# Designing a minibinder against a DUF4326 domain-containing protein

The binder covers a surface of the target, a bacterial DUF4326 domain-containing protein, that is built mostly from loops. Charged and polar side chains mingle there with a few aromatic and aliphatic ones.

Target sequence: MDVLKVELQNTLVDTNDSNLKKKALDKPIEVVNFYKIGKQIPEDGVYIGRANRNFNLTDSIFANPFPMKDQSEDERTRVITEYKDWFWKQMADKQISKQDLMTLAGKKLVCYCAKLRCHGDVLKETVELLMNNEAEFNNKVKQLQDNKNKVKP

Starting binder, 79 residues: QRPLTRAERAVFRFWFRQLRAVEPEMSRREALRYFRAFLREEARAGILDPRQFRRWSHDEKMQASSGFIVDRLERREAQ

Predicted structure:
Amino acid sequence: MDVLKVELQNTLVDTNDSNLKKKALDKPIEVVNFYKIGKQIPEDGVYIGRANRNFNLTDSIFANPFPMKDQSEDERTRVITEYKDWFWKQMADKQISKQDLMTLAGKKLVCYCAKLRCHGDVLKETVELLMNNEAEFNNKVKQLQDNKNKVKP
Amino acid sequence: QRPLTRAERAVFRFWFRQLRAVEPEMSRREALRYFRAFLREEARAGILDPRQFRRWSHDEKMQASSGFIVDRLERREAQ
């Protein structure tokens, strides 16, 4: 029996539990600054920003749709708070899946703001929650889905 | 040190406002010294063209100013 084939089949069967936990243990998620890493997306990187034509970058599905008006801490807090609420709704509405989130496991999340706070921190925390406590992740998604059903527009 | 071009002054005014939003006590004189050092580094890389600045969207300007702010904070930590 082909050992590689057996491991691939086991991975596909057990994908969300064992692979998720292994990736978290093997390689941490890191939020990195595009300008500090040479203005390129590295092989182990995922761009998480909005479109930027100066570098031929298109919108990421992980982009923060709430632009800052200025660099103040109040604005940074506002857009991160709004992003966190919006992003969890995207997951509850099935616009972003667990499979989408797991593409970030072990990756460098490339944005413009690190080491300043940004939406990349929300993404890292969310993927880590999924990896380390999937039951809590599922409960939060279900709670958001249940609230939506109660207040149908 | 040569005078800033008109295009470079436009970039500086935008980024100085953003830098002041983070460090309210930053003097214009200190910010300008830092900005000139930044321009020399970016001129070597060929990526920043101040003449294109007025064509940038507000979002593109903000994204670039984040890099400028982070670079300034790193220089302050090194002191």

All structures and binding effects described here are computed, and none is measured at the bench. Each trial makes one or two swaps in the incumbent, the best design so far, and is compared with it.

## Helix 4 and the target's loops

What happens with Met62→Tyr, in the binder's helix 4?

Prediction: The design ranks worse. Methionine rests against target Met68, Asp70 and Gln71, and its backbone hydrogen-bonds to Gln71. Tyrosine loses that bond and the Asp70 contact, suggesting that a rigid ring fits less well than a flexible chain.

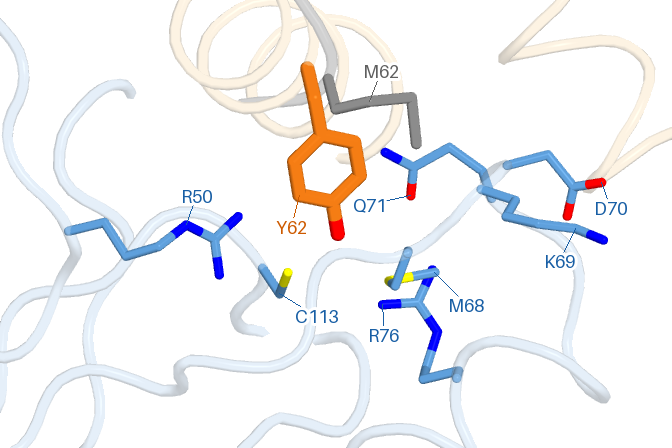
Met62→Tyr, with the old side chain gray, the new one orange, and target residues including Met68, Asp70 and Gln71 blue. Only one of the repeated predictions is pictured each time, with dashes for its possible hydrogen bonds; a bond that most other predictions lack is treated as absent in the text.

How does Ser65→Gln fare, one turn along the helix?

Prediction: Predicted binding is reduced. Serine hydrogen-bonds to target Gln71, which the longer glutamine only grazes. Binder Ser66 also loses its bond to Gln71, and new bonds to the target's backbone elsewhere apparently do not compensate.

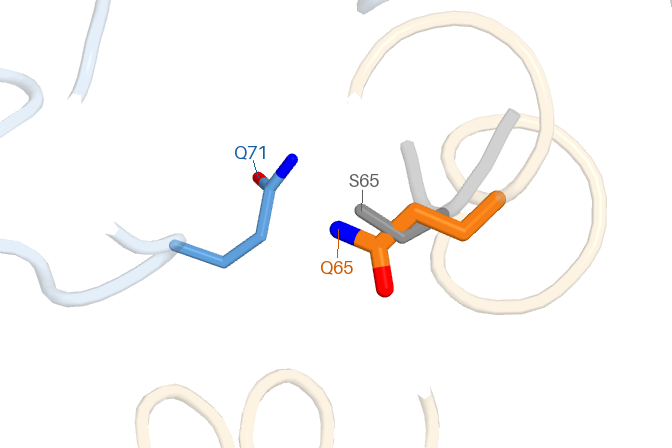
Ser65→Gln beside target Gln71.

What does Ile69→Glu do, further along helix 4?

Prediction: It ranks worse. Isoleucine lies against target Gln71 and Leu116, while glutamate keeps only a faint contact with Leu116. A charged group is probably a poor partner for that leucine.

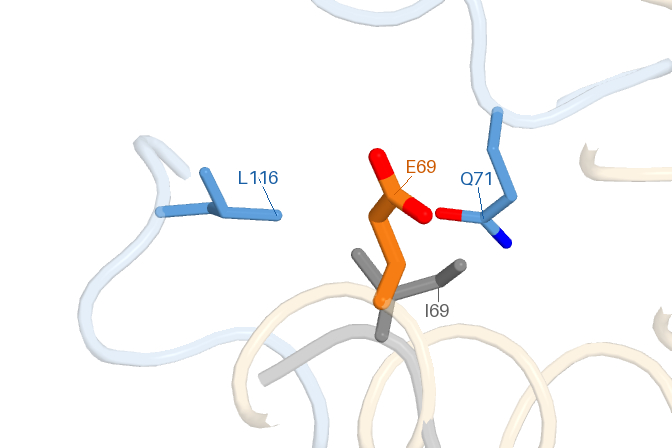
Ile69→Glu with target Gln71 and Leu116.

What follows from Gln63→Tyr, in the same helix?

Prediction: Predicted binding is improved, and this design becomes the incumbent. Glutamine hydrogen-bonds to target Asn52 and touches Tyr112. Tyrosine keeps the Tyr112 contact, trades the Asn52 bond for one to the backbone of Arg50, and lies against that arginine. A broad ring with a polar tip seems to suit this site.

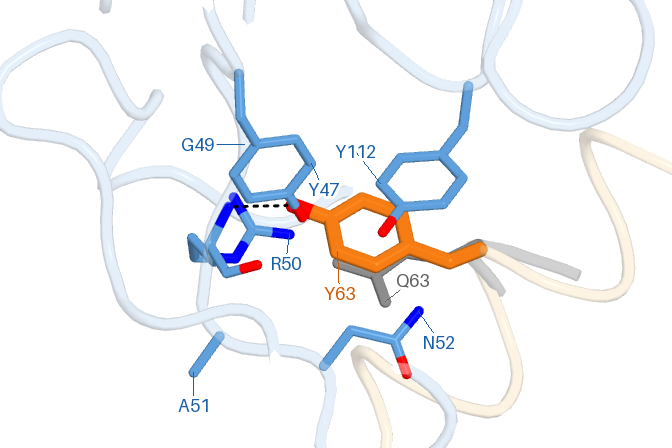
Gln63→Tyr among target Arg50, Asn52 and Tyr112.

How does helix 4 respond to Met62→Glu?

Prediction: The design ranks far worse. The binder can no longer be placed reliably on the target, so there are no new contacts to read. Putting a charge where methionine meets target Met68 and Asp70 is a plausible cause.

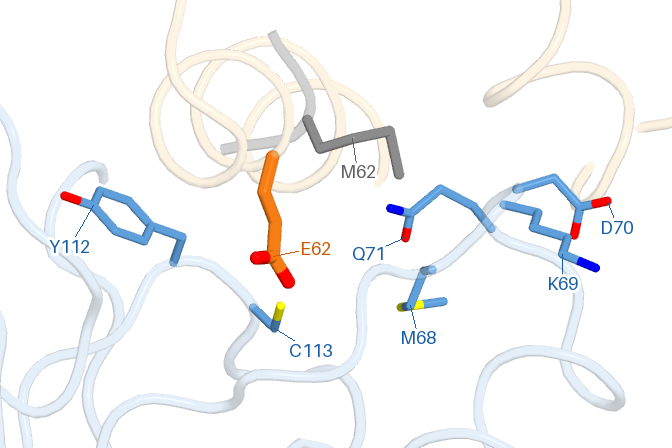
Met62→Glu with target Met68, Asp70 and Gln71.

What about Ser65→Glu, on the same helix?

Prediction: Predicted binding is sharply reduced. The hydrogen bond to target Gln71 gives way to a glancing contact. Glutamine also loses this bond, so length is probably part of the problem, and charge may add to it.

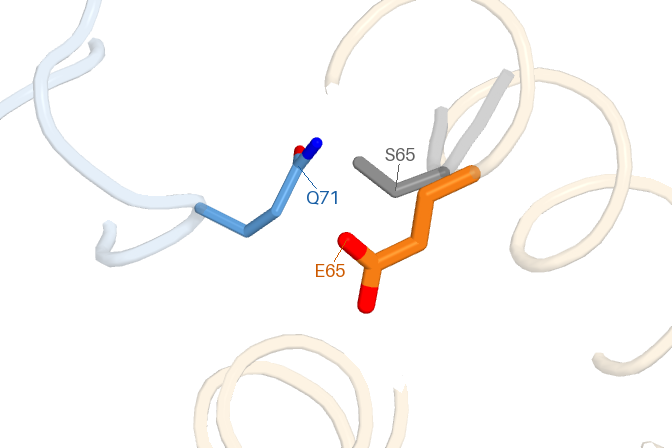
Ser65→Glu next to target Gln71.

Where does Val70→Arg, midway along helix 4, leave the design?

Prediction: It ranks far worse. Arginine still meets target Ala114 and Leu116, as valine does, but binder Glu60 loses contacts with target Asn52 and Arg53, and binder Glu74 parts from target Lys115. A long, charged side chain on this nonpolar patch may shift the helix.

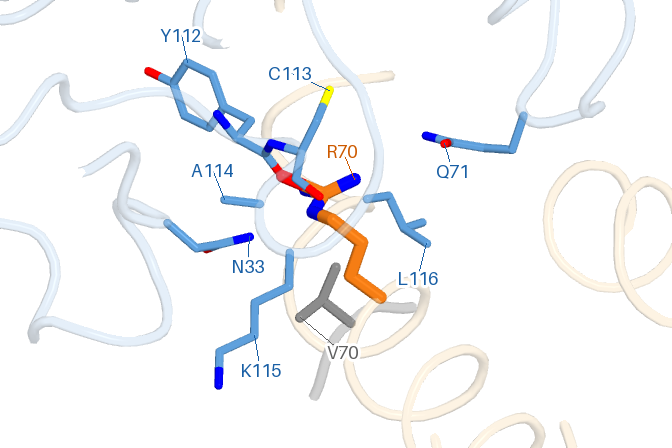
Val70→Arg near target Ala114, Lys115 and Leu116.

## The flanks and centre of the interface

What is the effect of Ala21→Val, in the binder's helix 1?

Prediction: Predicted binding is reduced. Both residues touch target Ser72, while elsewhere binder Glu60 loses contact with target Asn52. The local contacts offer no clear explanation.

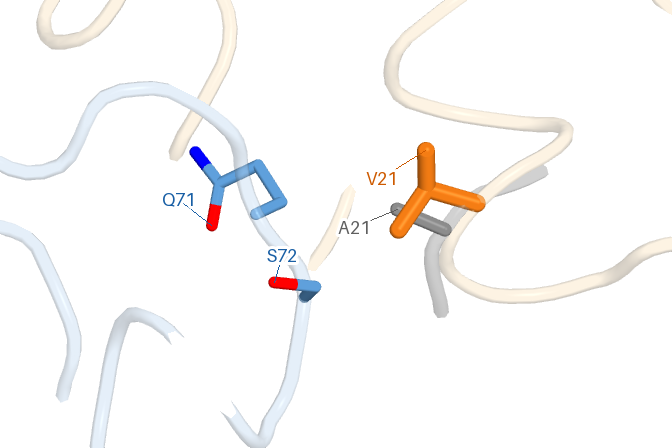
Ala21→Val beside target Gln71 and Ser72.

How does Ile47→Leu fare, in the loop after the binder's helix 2?

Prediction: It ranks about the same, so the incumbent stays. Isoleucine contacts target Lys39 and Phe55, and leucine reaches only Lys39. The Phe55 contact appears to matter little here.

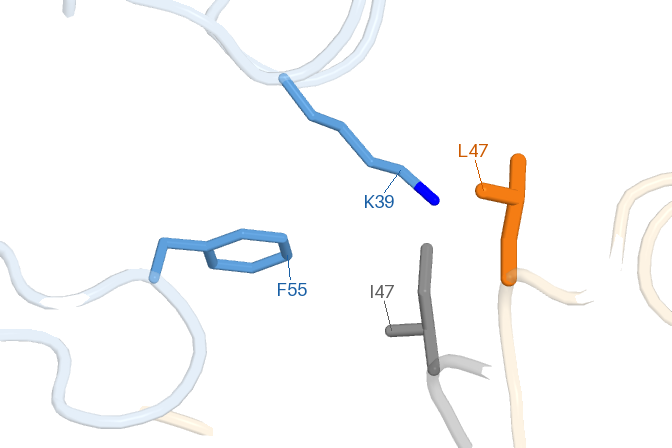
Ile47→Leu with target Lys39 and Phe55.

What do Arg55→Met in helix 3 and Met62→Val in helix 4 do together?

Prediction: The pair ranks worse. Binder position 55 loses its backbone hydrogen bond to target Arg53, while valine keeps the partners of Met62. Binder His58 and Glu60 also lose bonds to the target's backbone. The cost cannot be assigned to either swap alone.

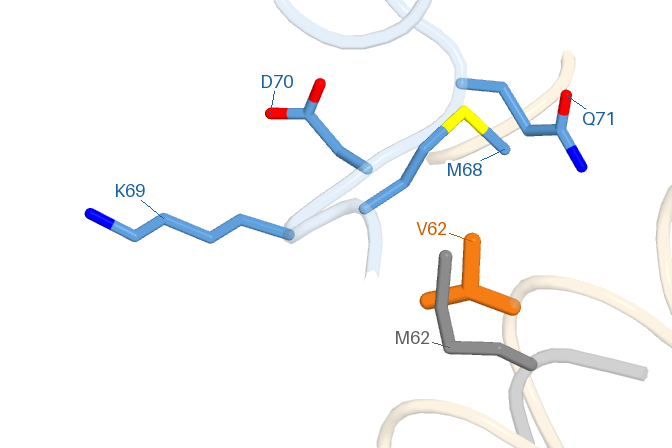
Met62→Val among target Met68, Lys69, Asp70 and Gln71.

What happens with Met62→Ala as a single swap?

Prediction: Predicted binding is greatly reduced, and no dependable arrangement of the complex emerges. Alanine is probably too short to fill methionine's place against target Met68, Asp70 and Gln71. Alongside the earlier swaps, this points to a need for a long, flexible, nonpolar side chain.

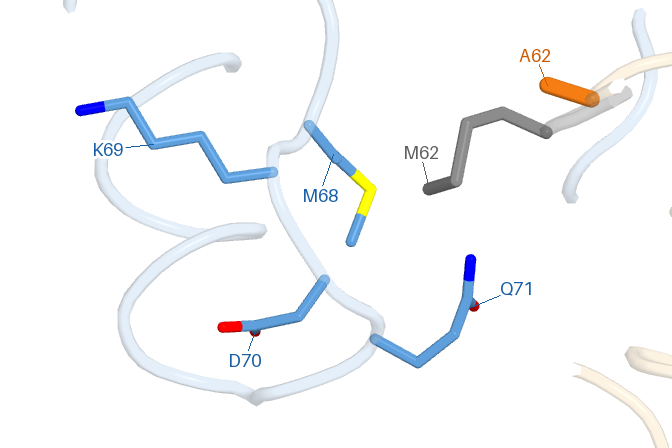
Met62→Ala with target Met68, Asp70 and Gln71.

What does Ser66→Asn change, in the middle of helix 4?

Prediction: Predicted binding is essentially unchanged, and serine stays. Either residue hydrogen-bonds to target Gln71 and sits against Tyr112, so both small polar side chains seem able to do the job.

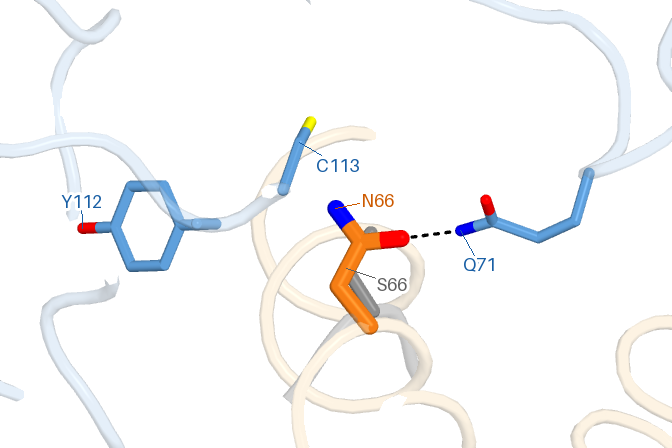
Ser66→Asn near target Gln71, Tyr112 and Cys113.

How does helix 3 respond to Arg55→Lys?

Prediction: The design ranks about level with the incumbent, which keeps arginine. The hydrogen bond to target Arg53 persists. It comes from the binder's backbone, which may explain why a similar side chain serves equally well.

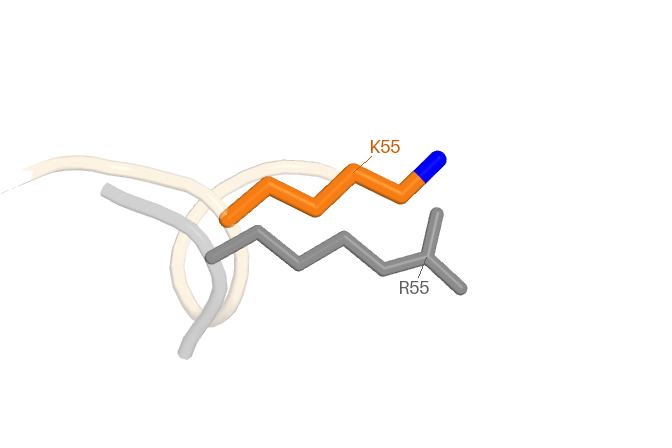
Arg55→Lys, with no target residue near enough to be drawn.

What follows from Tyr63→Arg, back in helix 4?

Prediction: It ranks worse. Arginine keeps the contact with target Tyr112 and bonds to the backbones of both Arg50 and Ala51, but it brings a positive charge close to Arg50. Binder Arg55 and His58 also lose hydrogen bonds. Repulsion where the neutral ring used to lie may outweigh the added bond.

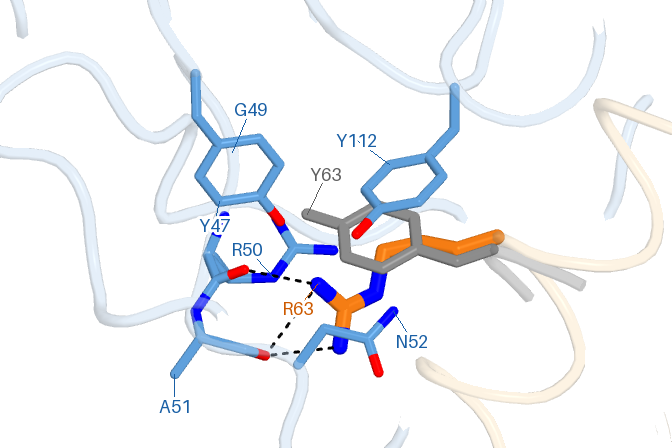
Tyr63→Arg among target Arg50, Ala51 and Tyr112.

## Around target Leu116

What is the effect of Leu73→Phe, late in the binder's helix 4?

Prediction: Predicted binding is about unchanged, and leucine is retained. Both side chains lean on target Leu116, and the larger ring finds no additional partner.

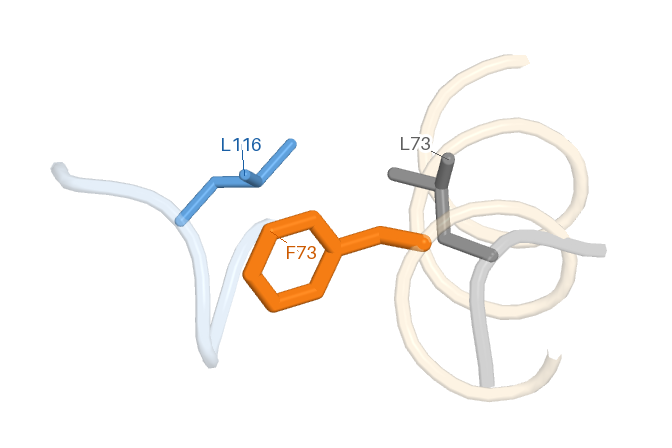
Leu73→Phe beside target Leu116.

Where does Val22→Tyr, in helix 1, leave the design?

Prediction: It ranks better and becomes the incumbent. Valine touches only target Gln71, whereas tyrosine also reaches Glu73 and Leu116. Neighbouring binder Ala21 gains a contact with target Asp70. The ring's longer reach probably helps by covering more of the target.

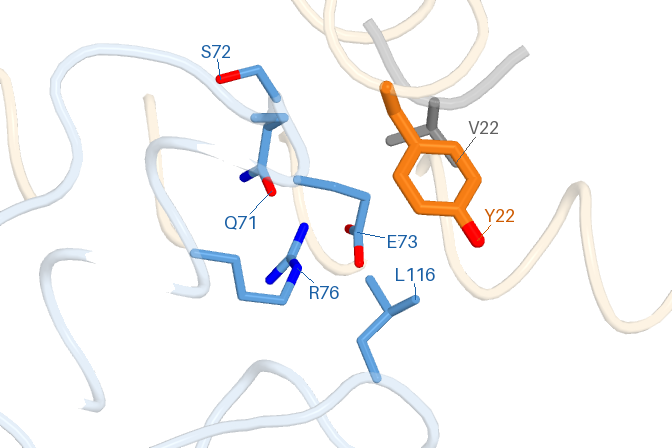
Val22→Tyr with target Gln71, Glu73 and Leu116.

## Around target Tyr35 and Lys39

What do Ala45→Asn in helix 2 and Ala64→Leu in helix 4 do together?

Prediction: Predicted binding is improved, and both swaps are carried forward. Asn45 brushes target Lys39 where alanine has no lasting contact, and Leu64, like the alanine before it, only skims target Tyr35. Binder Ile47 gains target Asn54, while binder Tyr22 loses target Glu73. These small changes do not explain the gain, and neither swap can be credited alone.

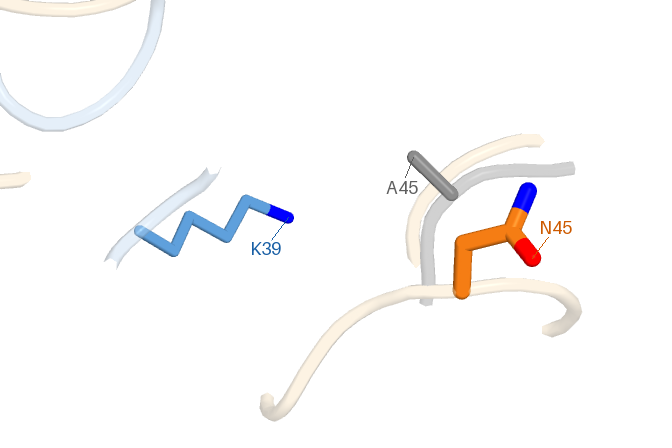
Ala45→Asn near target Lys39.

What happens when Tyr22→Val and Tyr63→Gln restore two starting residues in helices 1 and 4?

Prediction: The design ranks far worse, so both tyrosines stay. Position 22 exchanges target Leu116 for Gln71. Gln63 hydrogen-bonds to target Asn52 and the Arg50 backbone, but no longer lies against Arg50 or makes the incumbent's backbone bond to target Tyr35. The result agrees with the earlier gain from each tyrosine, though it does not separate their shares.

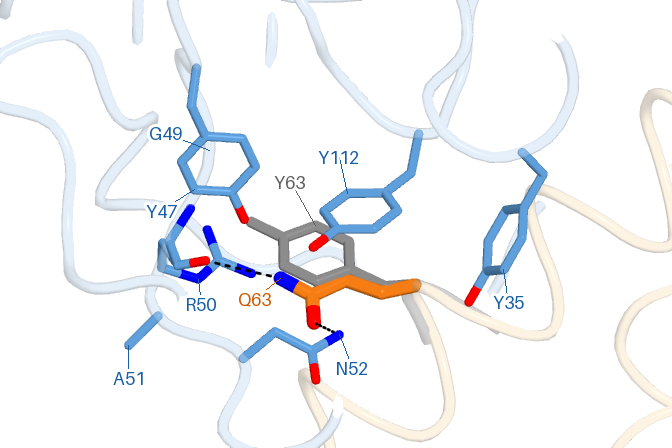
Tyr63→Gln among target Tyr35, Arg50, Asn52 and Tyr112.

## The whole interface

The best design carries Val22→Tyr, Ala45→Asn, Gln63→Tyr and Ala64→Leu. It ranks far better than the start, and its interface is predicted with confidence.

Final sequence: QRPLTRAERAVFRFWFRQLRAYEPEMSRREALRYFRAFLREEARNGILDPRQFRRWSHDEKMYLSSGFIVDRLERREAQ

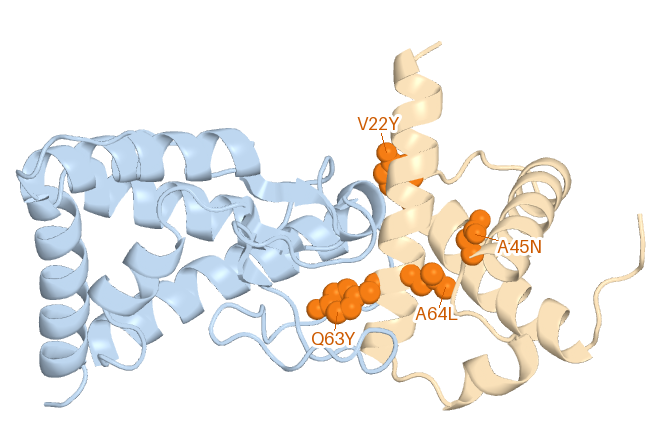
The final complex, with the target pale blue, the binder pale orange, and side chains that differ from the start as orange spheres.

The predictions favor a binder whose helix 4 carries most of the interface. Position 62 does best with flexible, nonpolar methionine against target Met68, Asp70 and Gln71, and position 63 with tyrosine against target Arg50 and Tyr112. Small polar residues, serine at 65 and serine or asparagine at 66, hydrogen-bond to target Gln71. Nonpolar side chains at 69 and 70, joined by Tyr22 from helix 1, cover target Leu116. Binder Asn45 and Leu64 are favored as a pair, for reasons that remain unclear.

Around this centre, binder Asp59 and Glu60 form salt bridges with target Arg50 and Arg53, binder Asp71 and Glu74 with target Lys36, and binder Glu77 with target Lys115, although no trial tests these directly. Conservative swaps at binder positions 47, 55 and 73 make little difference.

The predictions disfavor negative charge at binder positions 62, 65 and 69, arginine at 63 and 70, a ring or a very short side chain at 62, and extra bulk at 21 and 65.